The binder covers a mostly helical surface of a hemerythrin-like domain-containing protein from Myxococcota, where nonpolar patches lie among charged, largely acidic side chains. It is a 64-residue minibinder that meets this surface with two helices and a short leading loop. All structures and outcomes here come from a structure prediction model, and none has been tested experimentally.

Target sequence: MVHPLQELAHDHRELSGLLLAVRDALARIERGQSKLDDELHEIRDGIEVFREALLEHFAREQEGLLPFVLTRLPNVDKRVDQLITEHDHIAEVLTTLVKALGGVDAGGELTTFRAALARFEELYASHSKAELAFLAEVADALTTDPAATEQLRALLDEP

Starting binder: SLPKGHFRAYMRLLFWYLEHKDDLDDDDADDDQKEKVRKSKIILKEMKKKIEENVPELKRMKNQ

Predicted complex (target, then binder):
């Protein structure tokens, strides 16, 4: 049986992989290994898939994990508040990246997109690190409580 | 607490708003589009208020 916290942590691997694929496409263009026009649909699709996966991941946290930990664990309030605030900020920076890509599609400079991607990568990496550390703390707190673990699974799996 | 799907709907509208908010400052943008942007901002504030109210409610339940 896969622990529900491991499923949430696995989301970070998938999200990081999607973001890396966008980075790799940009790197190919900058090395002269491909043309911008040949990579644009892959970059756009990658960012769109990333945004949908991120939204679903944040929803599972906001509607499942965070309510669970707030009602059952001590000393999590500050960390929960920080994660919630970070989700809105990440949406803002991701939208700046999406807009920068729109500028490239309209014939604009790749420089703006490159800078926006770097900024988003740094923000997302920082958030991912903080969240994975929090998940590890929750997992440690739940080590001997299989009933609580199953309650969390039900919250995360509800349609 | 939050209804299932509330945060997902909030984030979808937030992404849309963030992509289009500059239309309010664009004299060439369609008036119907500007009105949609204004309405979305109001709805987002209401949805975020519910999200923010859910956290204090959950903290109060923990102390009971």
């Amino acid at each position: 049986m896969v622990h529900p916290l491991q499923e949430l942590a696995h989301d970070h691997r998938e999200l990081s992989g999607l973001l890396l694929a966008v980075r790799d496409a940009l790197a190919r263009i900058e090395r002269g290994q491909s043309k911008l026009d040949d990579e644009l649909h892959e970059i756009r699709d990658g960012i769109e898939v990333f945004r949908e996966a991120l939204l679903e991941h944040f929803a599972r946290e906001q509607e499942g994990l965070l309510p669970f930990v707030l009602t059952r664990l001590p000393n999590v309030d500050k960390r929960v508040d920080q994660l919630i605030t970070e989700h809105d900020h990440i949406a803002e920076v991701l939208t700046t990246l999406v807009k920068a890509l729109g500028g490239v599609d309209a014939g604009g400079e790749l420089t703006t997109f490159r800078a926006a991607l770097a900024r988003f990568e740094e923000l997302y990496a920082s958030h991912s690190k903080a969240e994975l550390a929090f998940l590890a703390e929750v997992a440690d707190a739940l080590t001997t409580d299989p009933a609580a673990t199953e309650q969390l699974r039900a919250l995360l799996d509800e349609p | 607490s939050l209804p299932k799907g509330h945060f997902r709907a909030y984030m979808r509208l937030l992404f849309w708003y963030l992509e289009h908010k500059d239309d309010l400052d664009d004299d060439d943008a369609d008036d119907d589009q500007k009105e949609k942007v204004r309405k979305s901002k109001i709805i987002l504030k209401e949805m975020k208020k519910k999200i923010e109210e859910n956290v204090p409610e959950l903290k109060r339940m923990k102390n009971q």

Each candidate is built on the best design so far. Substituted residues always belong to the binder, and the residues they touch belong to the target.

Q: The first candidate has glutamate in place of Lys4, tyrosine in place of Arg8 and leucine in place of Met11. Lys4 hydrogen-bonds to the backbone at the target's tail, Arg8 forms a salt bridge with Glu56, and Met11 rests on Leu55 and Phe58. Does this strengthen or weaken the predicted complex?

A: It weakens it greatly, and no reliable pose emerges. Removing two positive charges beside an acidic surface may be responsible, though the three effects cannot be separated.

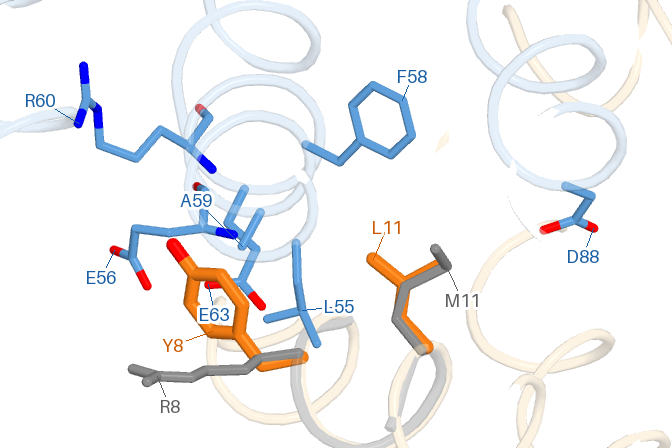
Tyr8 and Leu11 overlaid on the earlier pose near target Leu55, Glu56 and Phe58, with old side chains gray, new ones orange and target residues blue. These views use one predicted model apiece and draw its polar contacts as dashes; only those that persist from model to model count as bonds in the text.

Q: Take phenylalanine in place of His6, whose backbone hydrogen-bonds to Glu63. Which is predicted to bind more tightly, this candidate or the starting design?

A: The candidate, so Phe6 is carried forward. The backbone bond persists, and binder Lys4 gains a hydrogen bond to the backbone of Leu155. The ring adds no contact of its own, so the contacts do not fully explain the gain.

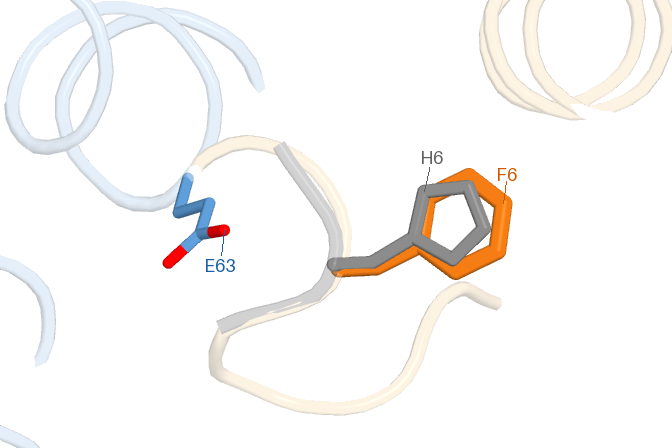
Phenylalanine in place of His6, beside target Glu63.

Q: Now put isoleucine in place of Tyr10, asparagine in place of Arg12 and arginine in place of Lys62. Tyr10 hydrogen-bonds to Asp88, Arg12 pairs with Glu52, and Lys62 touches Thr71 and the Leu73 backbone. Is affinity predicted to rise or fall?

A: It falls steeply in the model. Arg62 forms a salt bridge with Asp77, but Ile10 has no lasting contact and Asn12 only grazes Leu55. The losses on the first helix probably outweigh that bridge.

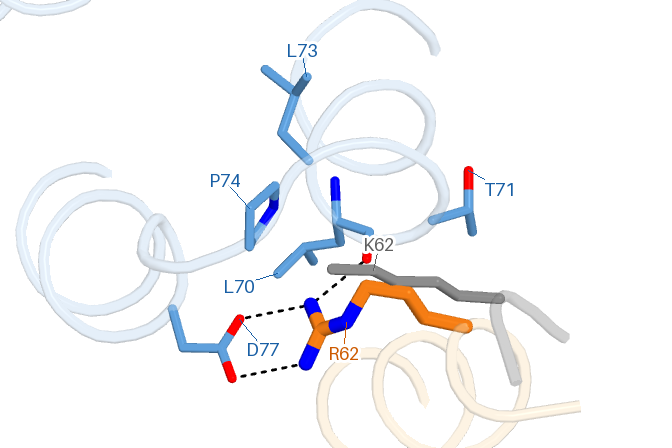
Arginine in place of Lys62, with target Leu70, Thr71 and Asp77.

Q: What happens to the modelled complex with just glutamate in place of Lys4 and tyrosine in place of Arg8? Lys4 now lies against Glu158 and Pro159, while Arg8 bridges to Glu56 and Glu63.

A: It is much weaker, with no trustworthy pose. This pair is therefore damaging even with Met11 intact. Tyrosine cannot form salt bridges, and glutamate would face an acidic tail, so either could be the cause.

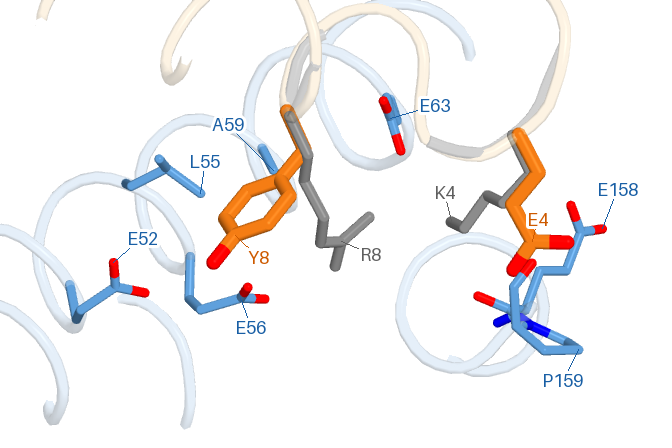
Glu4 and Tyr8 overlaid on the earlier pose, near target Glu56, Glu63 and Glu158.

Q: Consider glutamine in place of both Lys4 and Lys62, with methionine in place of Phe7. The lysines touch the target's tail and Thr71, respectively, and Phe7 lies across Phe58, Ala59, Gln62 and Glu63. Which design should bind more tightly in the model?

A: They look equivalent, and the best design so far stays. The glutamines keep some packing but lose the backbone hydrogen bonds, and Met7 retains everything except Phe58. A new contact from binder Ile51 to Ile84 may compensate. Position 4 evidently can be neutral in this combination.

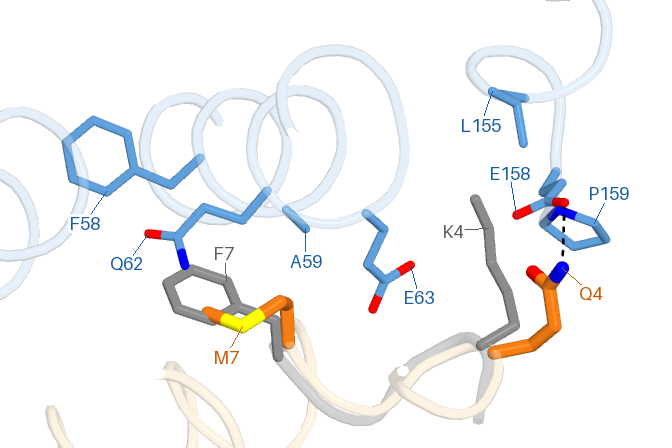
Methionine in place of Phe7 and glutamine in place of Lys4, with target Phe58, Ala59, Glu63 and Glu158.

Q: Does predicted affinity change with arginine in place of both Val55, which touches Leu70, and Lys62, which sits against Thr71?

A: It is essentially unchanged, and neither is kept. Arg55 reaches Ile84 and pairs with Asp81, while Arg62 pairs with Asp77. Elsewhere, binder Lys4 loses its bond to Leu155 and binder Glu19 leaves Thr95. Exposed salt bridges compete with water, which may limit their worth here.

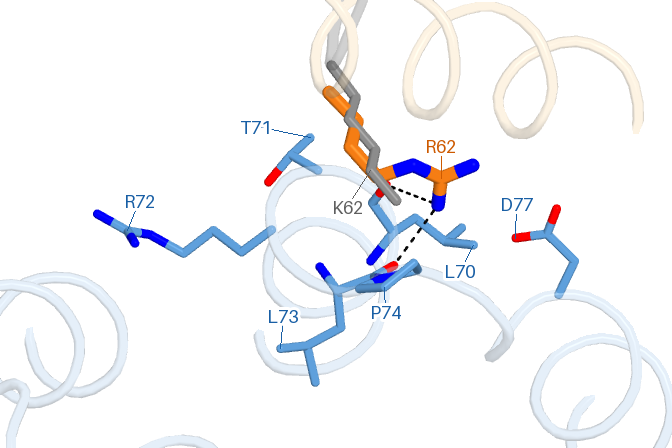
Arginine in place of Lys62, near target Leu70, Leu73 and Asp77.

Q: Leu58, on the second helix, nestles against Pro67, Leu70 and Thr71. Does asparagine in place of Leu58 strengthen or weaken the predicted complex?

A: It weakens it. Asn58 makes no consistent contact, and binder Lys59 and Lys62 lose their holds on Asp77 and Thr71. A polar amide probably cannot cover this largely nonpolar patch, so the helix loosens.

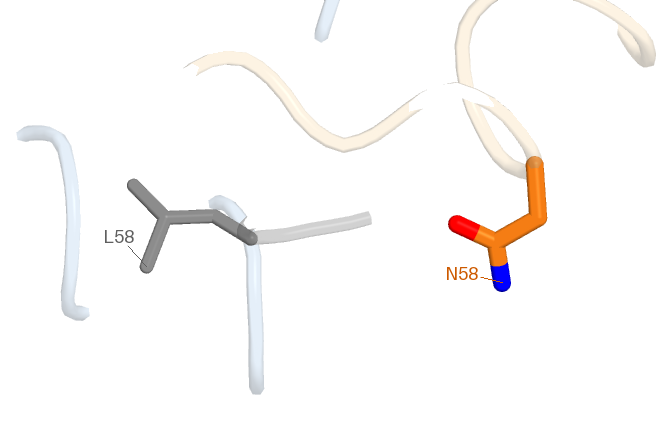
Asparagine in place of Leu58, with the old binder overlaid on the new pose.

Q: Next come methionine in place of Tyr10, arginine in place of Lys48 and threonine in place of Val55. The first two old residues engage Asp88, and the valine touches Leu70. Is this candidate or the best design so far the tighter predicted binder?

A: Neither stands out, so nothing is carried forward. Met10 loses touch with the target, Arg48 preserves the Asp88 salt bridge, and Thr55 meets Pro67. Binder Glu57 and Met61 pick up Leu70 as the leading loop sheds contacts, perhaps an even trade. Tyr10 appears dispensable in this setting.

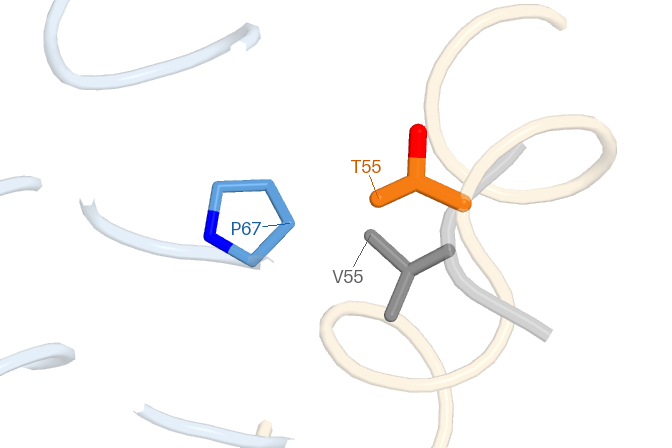
Threonine in place of Val55 beside target Pro67, with the old binder overlaid on the new pose.

Q: Try phenylalanine in place of Leu14, which touches only Asp88, and arginine in place of Lys62, at Thr71 and Leu73. Does the model expect a gain or a loss of affinity?

A: It predicts a gain, and both are carried forward. Phe14 spreads over Asp88, Ala91 and Glu92. Arg62 hydrogen-bonds to the backbones of Leu70 and Leu73, reaches Pro74 and pairs with Asp77. A broader ring and a side chain with more hydrogen-bond donors could both help, and this candidate cannot divide the credit.

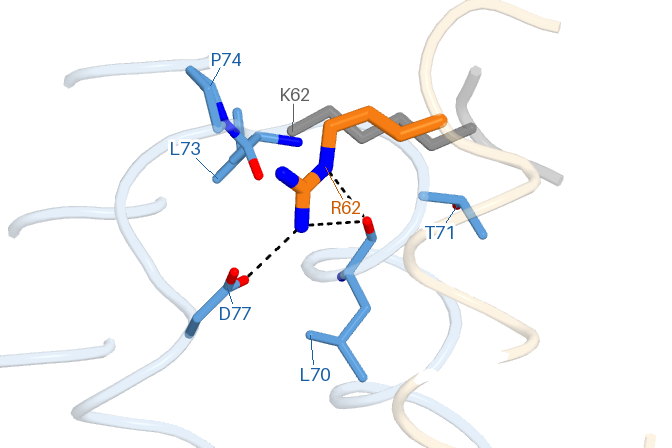
Arginine in place of Lys62, among target Leu70, Leu73, Pro74 and Asp77.

Q: Met61 only brushes Thr71. Does glutamine in place of Met61 strengthen or weaken the modelled complex?

A: It does neither, and Met61 stays. Gln61 brushes the same threonine, while binder Arg62 slips off Pro74. So marginal a position probably has little to give or lose.

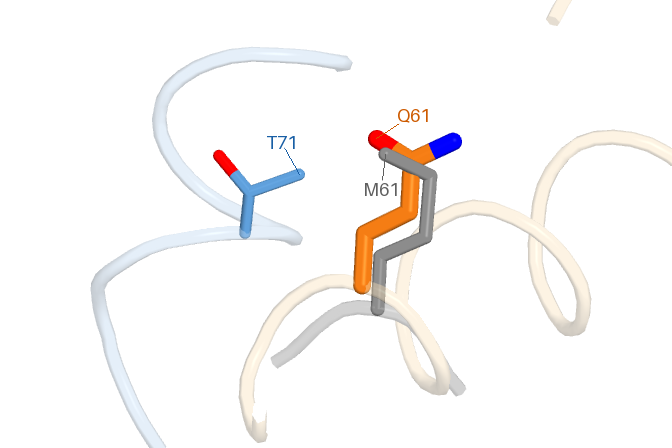
Glutamine in place of Met61, near target Thr71.

Q: This candidate has tyrosine in place of Arg12, glutamine in place of Phe15 and aspartate in place of Glu19. Arg12 bridges to Glu52 and Glu56, Phe15 sits among Arg51, Leu55, Ala91 and Leu94, and Glu19 pairs with Arg51. Which design has the tighter predicted binding?

A: The best design so far, by a wide margin. The model cannot place the candidate with confidence. It gives up a positive charge, a nonpolar ring and some of an acid's reach, any of which could matter.

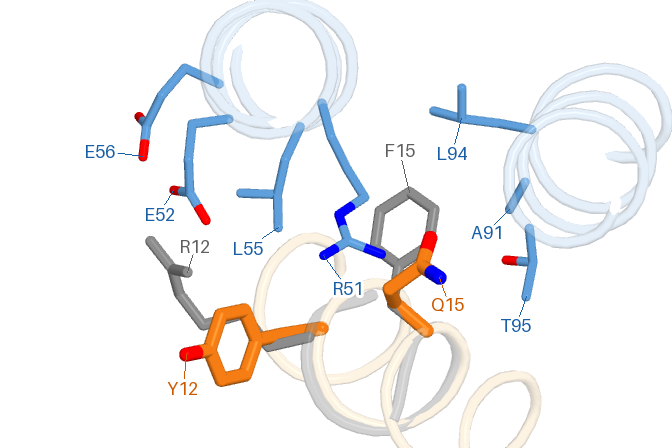
Tyr12 and Gln15 overlaid on the earlier pose, with target Arg51, Glu52, Leu55 and Leu94.

Q: Arg62 engages Asp77 and the stretch from Leu70 to Pro74. With lysine in place of Arg62, is predicted affinity gained or lost?

A: It is lost. Lys62 holds no persistent contact despite having the same charge. This isolates a contribution from arginine when Phe14 is present, probably because its guanidinium group can serve several acceptors at once.

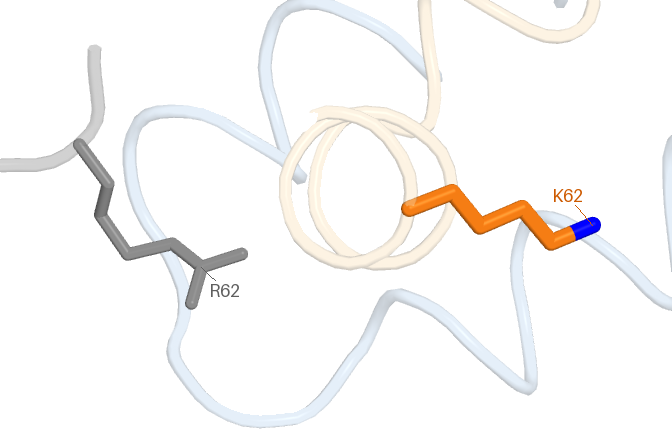
Lysine in place of Arg62, with the old binder overlaid on the new pose.

Q: Combine lysine in place of Arg62, the partner of Asp77, with aspartate in place of Phe14, which covers Asp88, Ala91 and Glu92. Is the predicted complex stronger or weaker?

A: Far weaker. Lys62 keeps the backbone bonds this time but lacks the salt bridge, and Asp14 puts a negative charge next to Asp88. The drop exceeds that for lysine alone, suggesting that repulsion and lost packing at position 14 add to the cost.

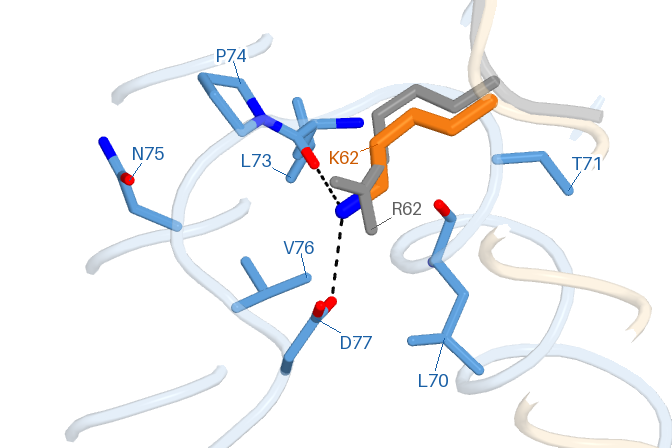
Lysine in place of Arg62, with target Leu70, Thr71, Leu73 and Asp77.

Q: How does predicted binding compare with methionine in place of Leu58 and alanine in place of Arg62? The leucine covers Pro67, Leu70 and Thr71, and the arginine holds Asp77 and the nearby backbone.

A: The best design so far comes out tighter. Met58 keeps Pro67 and Leu70 but misses Thr71, while Ala62 touches only Thr71. Alanine's inability to make arginine's polar bonds is a likely factor, though methionine may contribute.

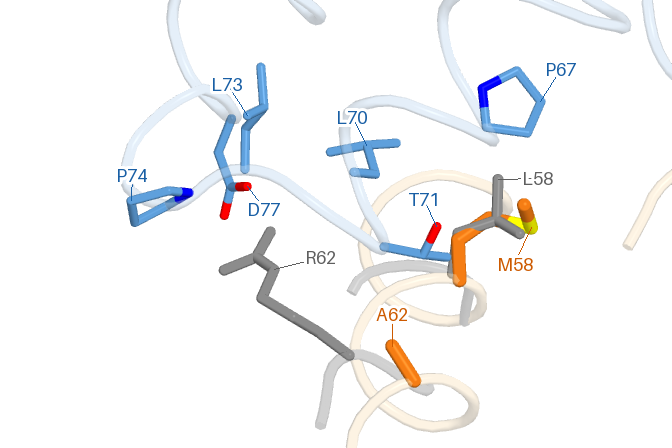
Methionine in place of Leu58 and alanine in place of Arg62, near target Pro67, Leu70, Thr71 and Asp77.

Q: Take tryptophan in place of Phe7, histidine in place of Met11 and lysine in place of Leu18. The old residues rest, in turn, around Phe58, on Leu55, and along Ala91, Glu92 and Thr95. Does modelled affinity go up or down?

A: Sharply down, with no dependable pose. Tryptophan may be too bulky, or histidine and lysine too polar for these packing sites, but none is tested alone.

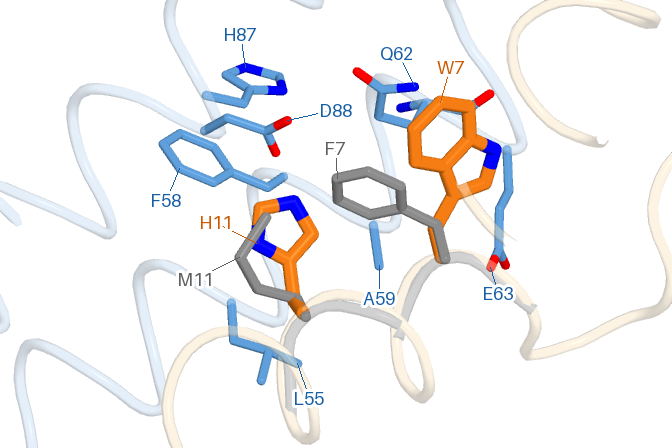
Trp7 and His11 overlaid on the earlier pose, near target Leu55, Phe58 and Gln62.

Q: Glu19 pairs with Arg51 and leans on Thr95. Does lysine in place of Glu19 strengthen or weaken the predicted complex?

A: It weakens it severely, leaving no convincing pose. The reversal presumably turns attraction to Arg51 into repulsion, with target Lys99 also nearby. Even a largely acidic surface has basic corners.

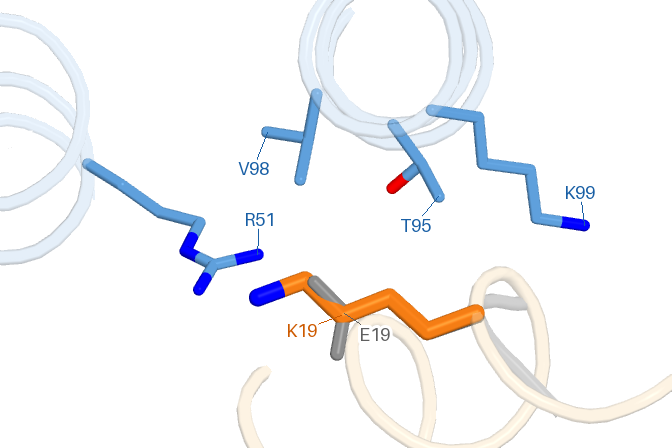
Lysine in place of Glu19, overlaid on the earlier pose near target Arg51, Thr95 and Lys99.

Q: Now use asparagine in place of Tyr10, tyrosine in place of Leu18 and glycine in place of Lys59. Tyr10 bonds to Asp88, Leu18 lies along Ala91, Glu92 and Thr95, and Lys59 touches Leu70 and pairs with Asp77. Which design does the model expect to bind more tightly?

A: The best design so far, by a long way, and the candidate's pose is uncertain. Glycine removes a salt bridge and tends to destabilize helices, while tyrosine may crowd the site at 18. The blame cannot be assigned.

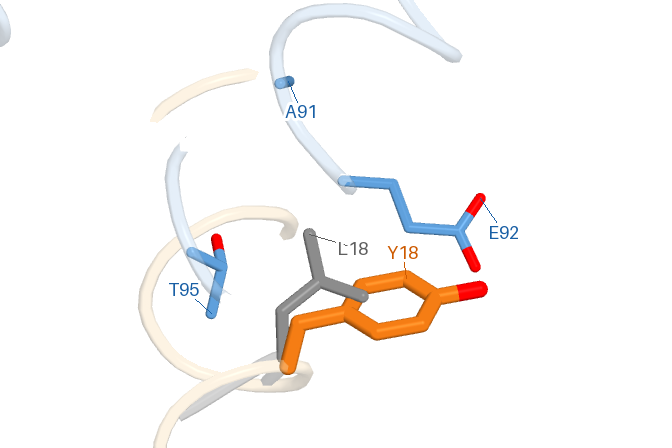
Tyrosine in place of Leu18, with target Ala91, Glu92 and Thr95.

Q: Consider tyrosine in place of Phe7, with glutamate in place of both Lys39 and Pro56. Phe7 covers Phe58, Ala59, Gln62 and Glu63, while the other two have no regular target contact. Is affinity predicted to increase or decrease?

A: It increases in the model, and all three are kept. Tyr7 has the same partners, Glu39 stays clear of the target, and binder Glu56 sits near the like-charged Asp81. Binder Lys59 switches from Asp77 to Asp81, and binder Arg62 loses some contacts. These shifts do not explain the gain. Removing a proline may help the helix, but that is untested.

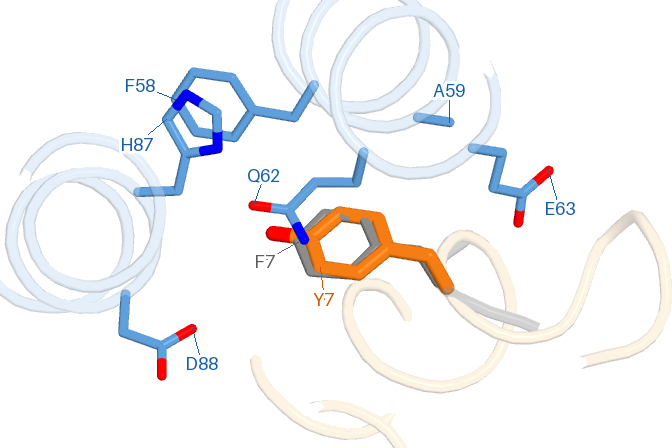
Tyrosine in place of Phe7, among target Phe58, Ala59, Gln62 and Glu63.

That candidate is the best overall, with a confidently modelled interface and far better predicted binding than the starting design. Its new residues are Phe6, Tyr7, Phe14, Glu39, Glu56 and Arg62.

Final binder: SLPKGFYRAYMRLFFWYLEHKDDLDDDDADDDQKEKVRESKIILKEMKKKIEENVEELKRMRNQ

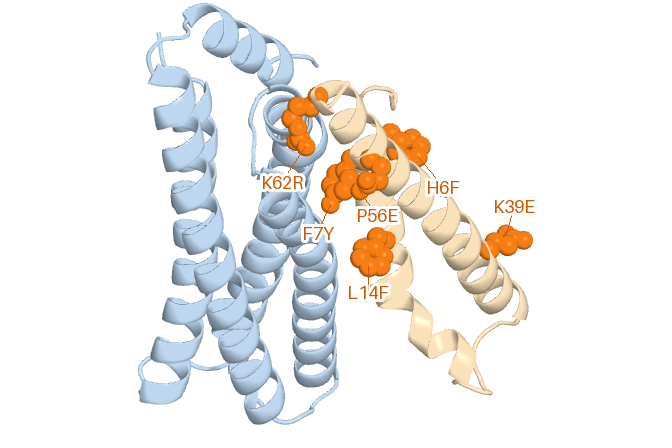
The whole final complex, with the target pale blue, the binder pale orange and side chains that differ from the start as orange spheres.

What does this target want from a binder? The predictions favor a nonpolar face on the first helix: a ring at 7 against target Phe58 and Ala59, Met11 and Phe15 on target Leu55, and Phe14 and Leu18 beside target Ala91. Much of that evidence comes from grouped substitutions. The binder backbone from 5 to 8 bonds to target Glu63, and phenylalanine is preferred to histidine at 6.

Around this face, they favor matched charges: binder Arg8 and Arg12 toward target Glu52 and Glu56, and binder Glu19 toward target Arg51. The second helix does best with leucine at 58 on target Pro67 and Leu70, and arginine at 62 reaching target Asp77 and the neighboring backbone. Positions 55 and 61 appear more forgiving.

They disfavor a positive charge at 19, an acid at 14, a small polar side chain at 58, and an acid at 4 combined with loss of Arg8. Additional salt bridges alone do not guarantee better predicted binding.